The binder covered a patch of helices and loops on a probable 2-phosphosulfolactate phosphatase from Thermaceae, where exposed leucine, alanine and phenylalanine side chains lie among charged ones. The starting design, a 73-residue minibinder, met this surface mainly with its first two helices. All structures and outcomes described here came from computation, and none was measured in an experiment.

Target sequence: MKKVRVYPLPPQALPQAEVMLVVDVIRATSTAVMFLEAGAEALWLTAGLEAACALKRNGELLAGEVGGLRPEGFDFGNSPREAALAELAGRTVIHATTNGTKAAHKAAQVAHEVLLASLLNAPAATQLAGRLGSDVAILCAGKEGQVGIDDLYTAGVLAQGLLAEGFEPEGDGAQMALHLAQKPALPLLRASEAALALAREGLAADVDFCAQLGFSERVPRLLERRGEALVFG

Starting design and first lead: MTESQKKKLRRIIIAEARLLLEENPDTSADELKEYILENIGINIPGVSGEDIEEALEEAEEIIEEAKEKLKKV

## Mutant 1

R11H replaced a helix 1 arginine that paired with target E37 and both packed and hydrogen bonded with target F215. N43I in helix 2 and I44E in the following loop changed residues resting on target L203 and on target R81 and L85, respectively. It would seem that these mutations left predicted affinity far lower. No reliable pose emerged, so contacts could not explain the loss.

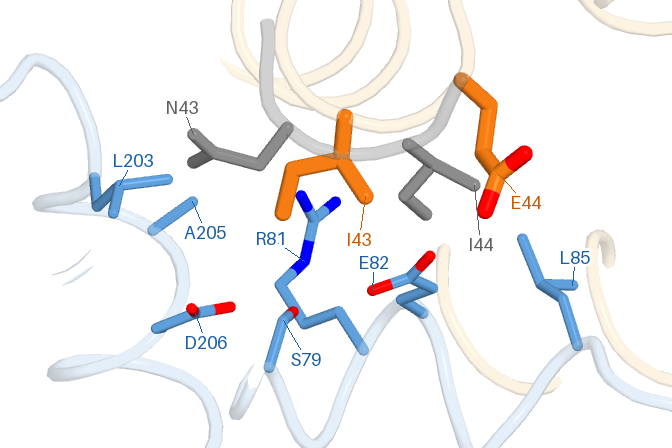
N43I and I44E near target R81, L85 and L203, with old side chains gray, new ones orange and target residues blue. Throughout, dashed lines are the polar contacts of just the one model drawn; the description keeps to bonds found in a majority of the models.

## Mutant 2

A15L and E23Y changed helix 1, where A15 lay against target F215 and E23 met target L186 and R190. I44M altered the loop contact with target R81 and L85. The binder was now predicted to bind less readily than the current lead. Its placement was uncertain, leaving the cause open.

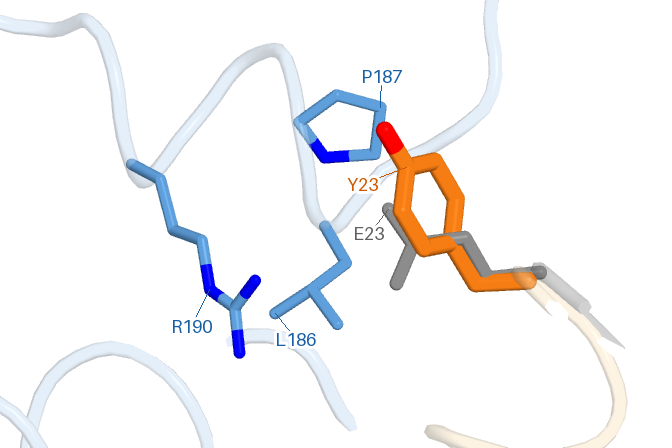
E23Y beside target L186, P187 and R190.

## Mutant 3

L19Y enlarged a helix 1 residue touching target L186 and D208. I42V changed a helix 2 residue with no lasting contact, and P45V a loop residue grazing target E82. With these in place, modelled binding was far worse. No dependable pose was available to show whether the tyrosine crowded the interface.

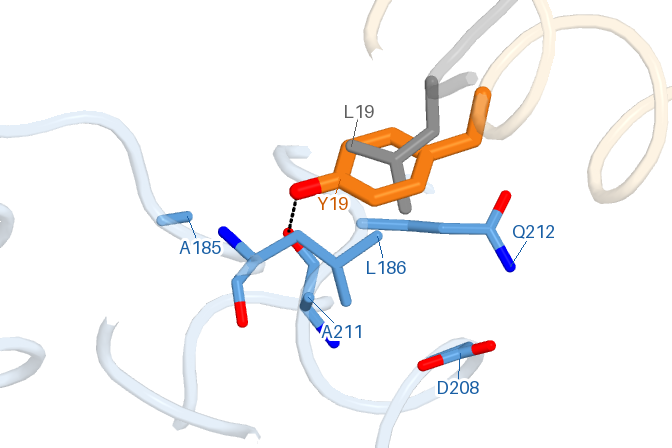
L19Y among target L186, D208, A211 and Q212.

## Mutant 4

Q5M removed a helix 1 amide bonded to the backbone of target L85, R11G removed the side chain engaging target E37 and F215, and I42Y changed a residue without a steady partner. The combination appeared highly detrimental to predicted binding. The complex was unresolved, though glycine cannot keep the salt bridge and may also have loosened the helix.

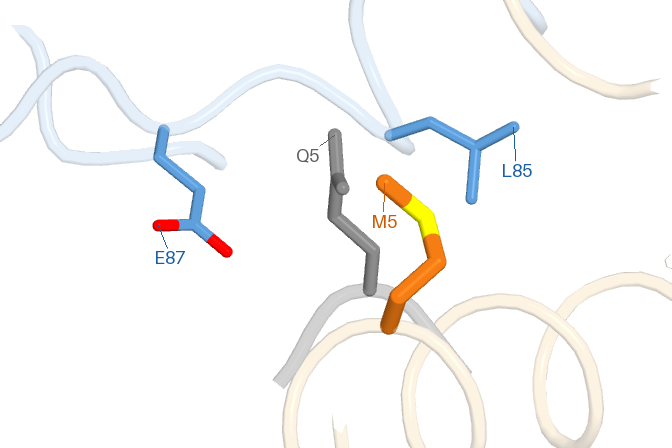
Q5M near target L85 and E87, with the mutant laid onto the earlier design's pose.

## Mutant 5

E16Q neutralized the helix 1 partner of target R81, N43S shortened the residue on target L203, and K67R changed helix 3, away from the interface. It would seem that this set left predicted affinity higher, and it became the current lead.

Binder S43 hydrogen bonded to target R81, while Q16 only brushed that arginine and I40 lost its packing there. The serine's new bond may have helped, but no mutant isolated it.

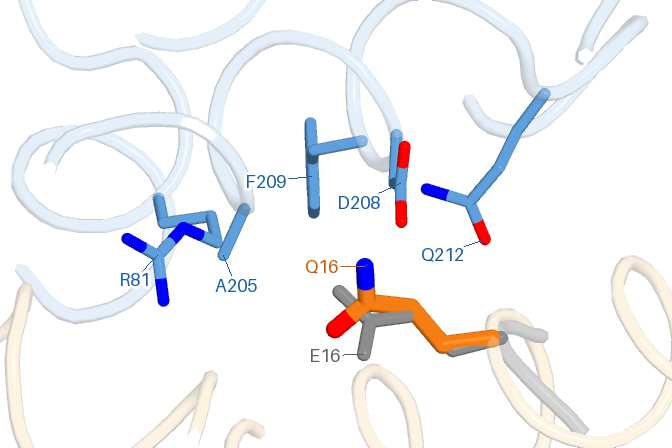
E16Q among target R81, A205, D208, F209 and Q212.

## Mutant 6

L9K changed a helix 1 leucine on target L85, E31Q a helix 2 residue outside the interface, and S43D the serine bonded to target R81. The resulting binder was expected to bind far less readily than the current lead.

Binder K9 still touched target L85, and D43 formed a salt bridge with target R81. However, binder T2 and Q5 lost contacts with target E87, and I44 with target R81. The new charge pair apparently did not make up for this.

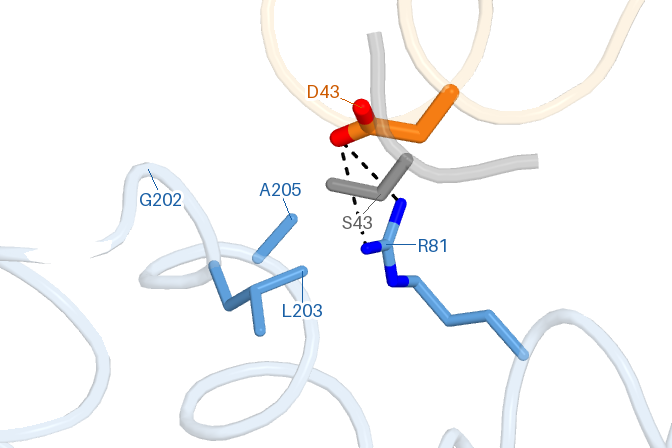
S43D near target R81, G202, L203 and A205.

## Mutant 7

K8R, I12V and Q16R all fell in helix 1. K8 had met target L85 and A86, I12 had nestled against target A84, L85 and F209, and Q16 had skimmed target R81. With these mutations, computed binding was far worse. No trustworthy pose resulted, so repulsion between binder R16 and target R81 remained a guess.

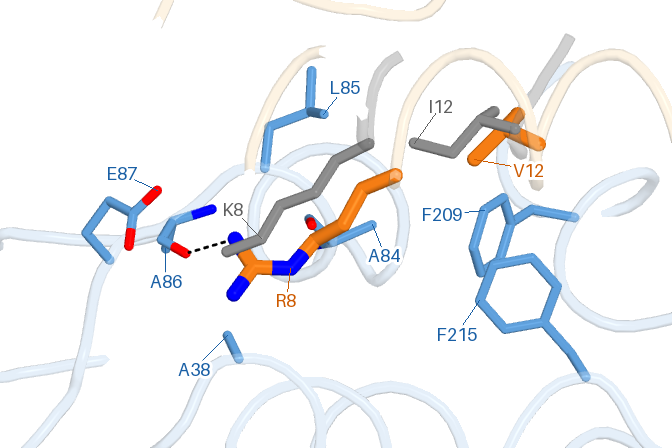
K8R and I12V near target A84, L85, A86 and F209.

## Mutant 8

A15T enlarged the alanine on target F215, L20E charged a helix 1 residue lightly touching target L186 and R190, and I44V trimmed the contact with target R81 and L85. Together they appeared very damaging to predicted binding. The binder found no clear placement, and the cause stayed unknown.

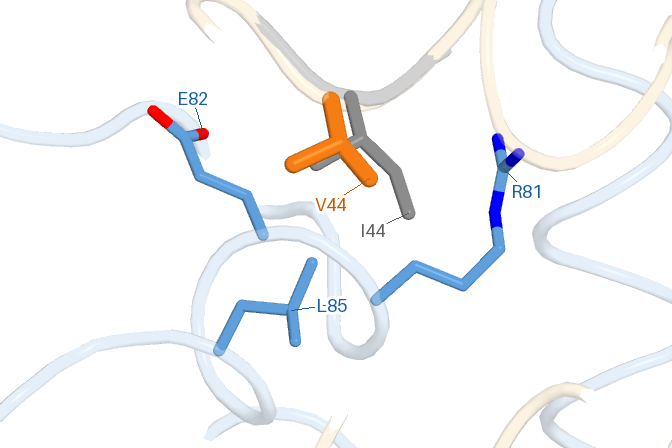
I44V beside target R81, E82 and L85.

## Mutant 9

N39Y changed a helix 2 residue that lay on target A205 and bonded through its backbone to target R81. In the loop, I44L altered the contact with target R81 and L85, and V47L a faint one with L85. It would seem that predicted affinity stayed about where it was, and the current lead was retained.

Binder Y39 kept both interactions, L44 added target E82, and P45 lost its packing on that glutamate. Largely preserved contacts probably explained the tie.

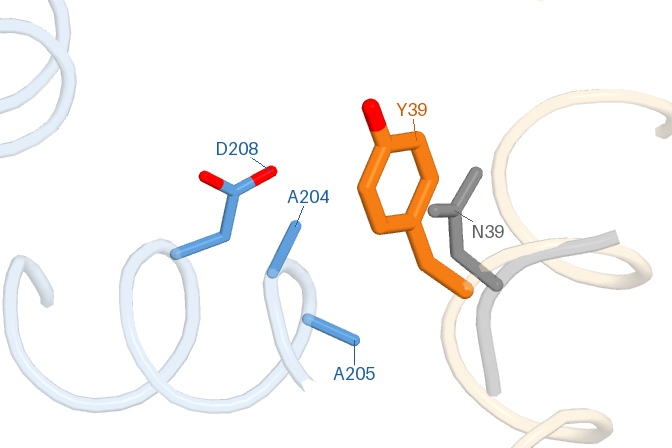
N39Y near target A204, A205 and D208.

## Mutant 10

K8V shortened the lysine on target L85 and A86, Q16Y enlarged the residue skimming target R81, and I44Q made the loop contact with target R81 and L85 polar. The binder was predicted to bind much as before, so none was carried forward.

Binder V8 touched target A84 and L85, Y16 settled against target R81, A205, D208 and F209, and Q44 bonded to the backbone of target R81. These gains may have been offset by losing the lysine's hydrogen bond to target A86.

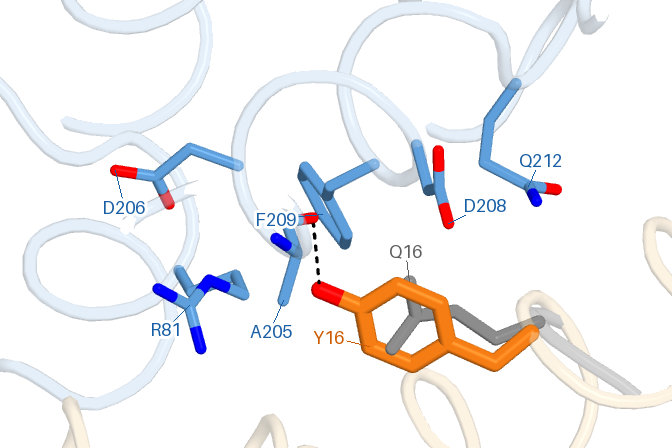
Q16Y among target R81, A205, D208 and F209.

## Mutant 11

Q16D placed a short acid at the loose contact with target R81, I42E charged an unengaged helix 2 position, and I44N replaced the isoleucine on target R81 and L85. With these in place, modelled binding was far better, and this mutant became the current lead.

Binder D16 formed a salt bridge with target R81, and N44 stayed against target L85. E42 lay along target G202, L203 and A205 and hydrogen bonded to the backbone of A204 and A205. A carboxylate suits exposed backbone NH groups, so this plausibly added an anchor, although the mutations shared the credit. Elsewhere, binder K8 paired with target E87, while I12 left target F209.

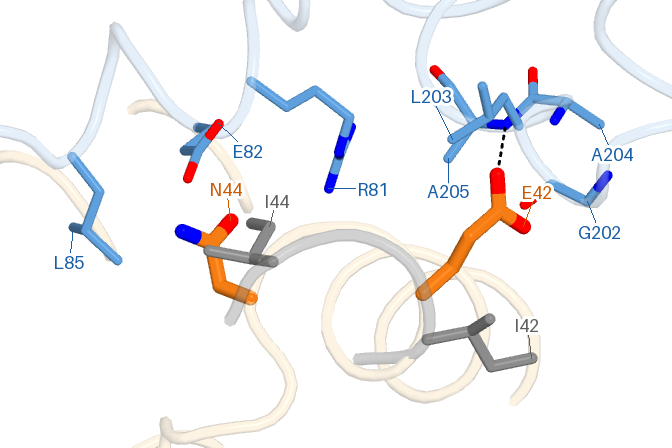
I42E and I44N near target R81, L85 and G202 through A205.

## Mutant 12

T2H changed an N-terminal residue grazing target E87, D16E lengthened the acid paired with target R81, and N44Y enlarged the residue on target L85. The set appeared strongly detrimental to predicted binding.

Binder E16 kept the salt bridge, and Y44 spread over target R81, E82 and L85. Meanwhile, binder A15 lost its bond to target Q212, and N39 its packing against target R81. Crowding around that arginine was possible, but the contacts did not explain so large a drop.

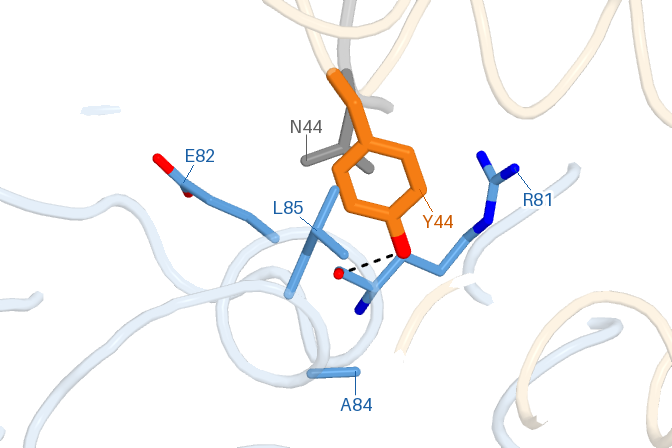
N44Y beside target R81, E82, A84 and L85.

## Mutant 13

I12R charged the residue on target A84 and L85. In helix 2, Y35N removed the tyrosine bonded to target D208, and N39Y changed the contact with target R81 and A205. It would seem that these left computed affinity far lower.

Binder R12 bonded to the backbone of target R81 but brought like charges together, and N35 had no lasting contact. Since N39Y had been tolerated in mutant 9, the other two were likelier causes.

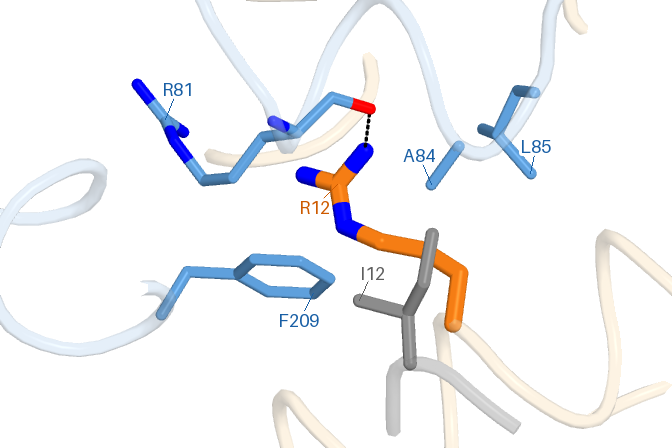
I12R among target R81, A84, L85 and F209.

## Mutant 14

R11V removed the partner of target E37, I12V trimmed the residue on target A84 and L85, and E42Y replaced the acid bonded to target A204 and A205. The binder was now expected to bind much less readily.

Binder V11 kept only packing against target F215, V12 shifted to target F209, and Y42 merely grazed target G202. Losing polar anchors on both helices probably contributed.

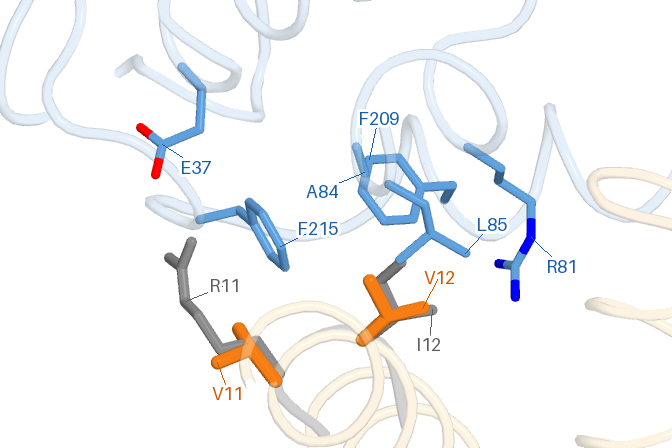
R11V and I12V near target E37, L85, F209 and F215.

## Mutant 15

R11Y replaced the arginine on target E37 and F215, I12E charged the contact with target A84 and L85, and N39W enlarged the residue on target R81 and A205. With these in place, predicted binding was far worse. No convincing pose emerged, although an acid would plausibly fit poorly on that nonpolar patch.

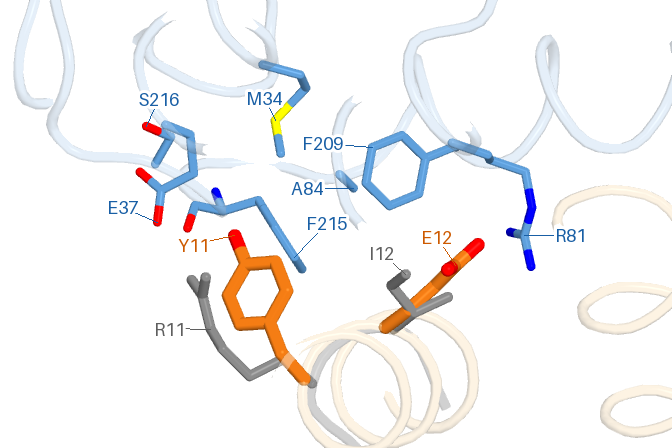
R11Y and I12E near target E37, A84 and F215, with the mutant laid onto the earlier design's pose.

## Mutant 16

S4V in helix 1 and Y35F in helix 2 removed hydroxyls bonded to target E87 and D208, respectively, while N44S shortened the residue on target L85. The mutations appeared very harmful to modelled binding.

All the new side chains made only glancing contact, and binder K8 lost its salt bridge with target E87. The hydroxyls had likely helped hold the helices against these target acids.

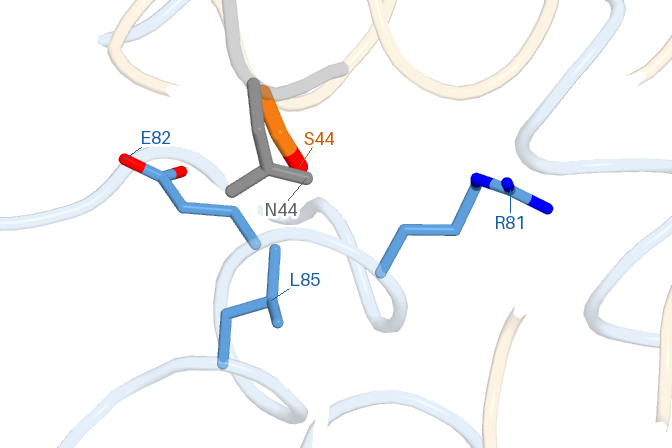
N44S beside target R81, E82 and L85.

## Mutant 17

A15L enlarged the alanine against target Q212 and F215, E23Q neutralized the residue on target L186, and E42D shortened the acid bonded to target A204 and A205. It would seem that this left predicted affinity far below the current lead's.

Binder L15 lay against target F209 and Q212, while Q23 and D42 lost steady contact. Aspartate may have been too short to reach the backbone, and leucine may have displaced helix 1.

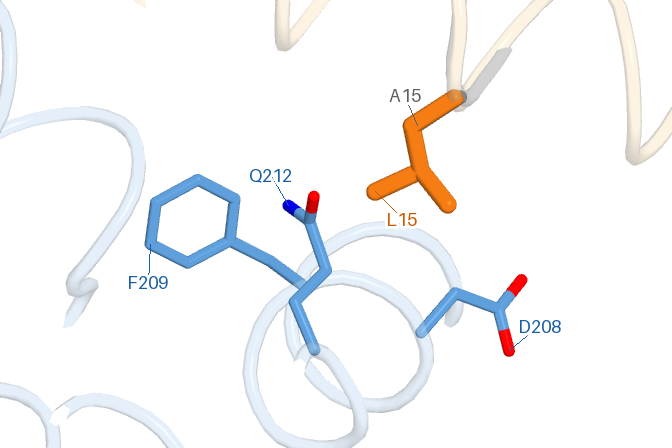
A15L near target D208, F209 and Q212, with the old binder laid onto the new pose.

## The resulting design

Mutant 11 was the best overall, carrying E16D, I42E, N43S, I44N and K67R relative to the start. It was predicted to bind far better than the starting design, with a confidently modelled interface.

Final sequence: MTESQKKKLRRIIIADARLLLEENPDTSADELKEYILENIGESNPGVSGEDIEEALEEAEEIIEEAREKLKKV

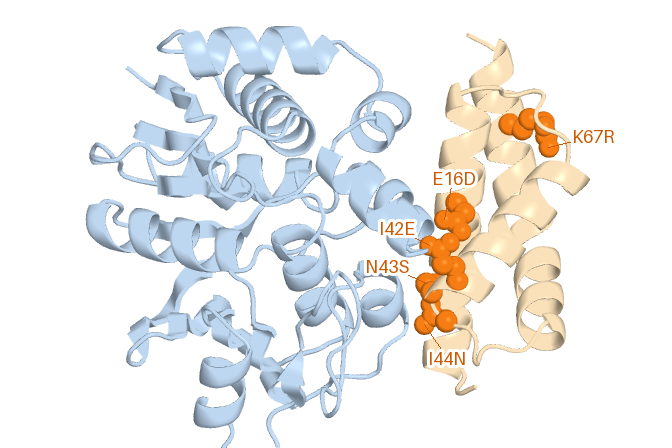
The whole final complex, with the target pale blue, the binder pale orange and side chains that differ from the start as orange spheres.

On binder helix 1, the predictions favored S4 and K8 facing target E87, R11 spanning target E37 and F215, nonpolar I12 on target A84 and L85, a small A15, and L19 against target L186. Target R81 was best served by a short acid at binder position 16 and a small hydroxyl residue at 43. Helix 2 did best with the Y35 hydroxyl on target D208 and a glutamate at 42 reaching the backbone of target A204 and A205. Binder position 44, beside target L85, accepted isoleucine, leucine or an amide.

The predictions disfavored replacing binder R11, charging or trimming I12, enlarging A15, removing the hydroxyls of S4 and Y35, and shortening E42 or making it aromatic. Every mutant combined several mutations, so these preferences remain inferences, and added contacts alone did not ensure better predicted binding.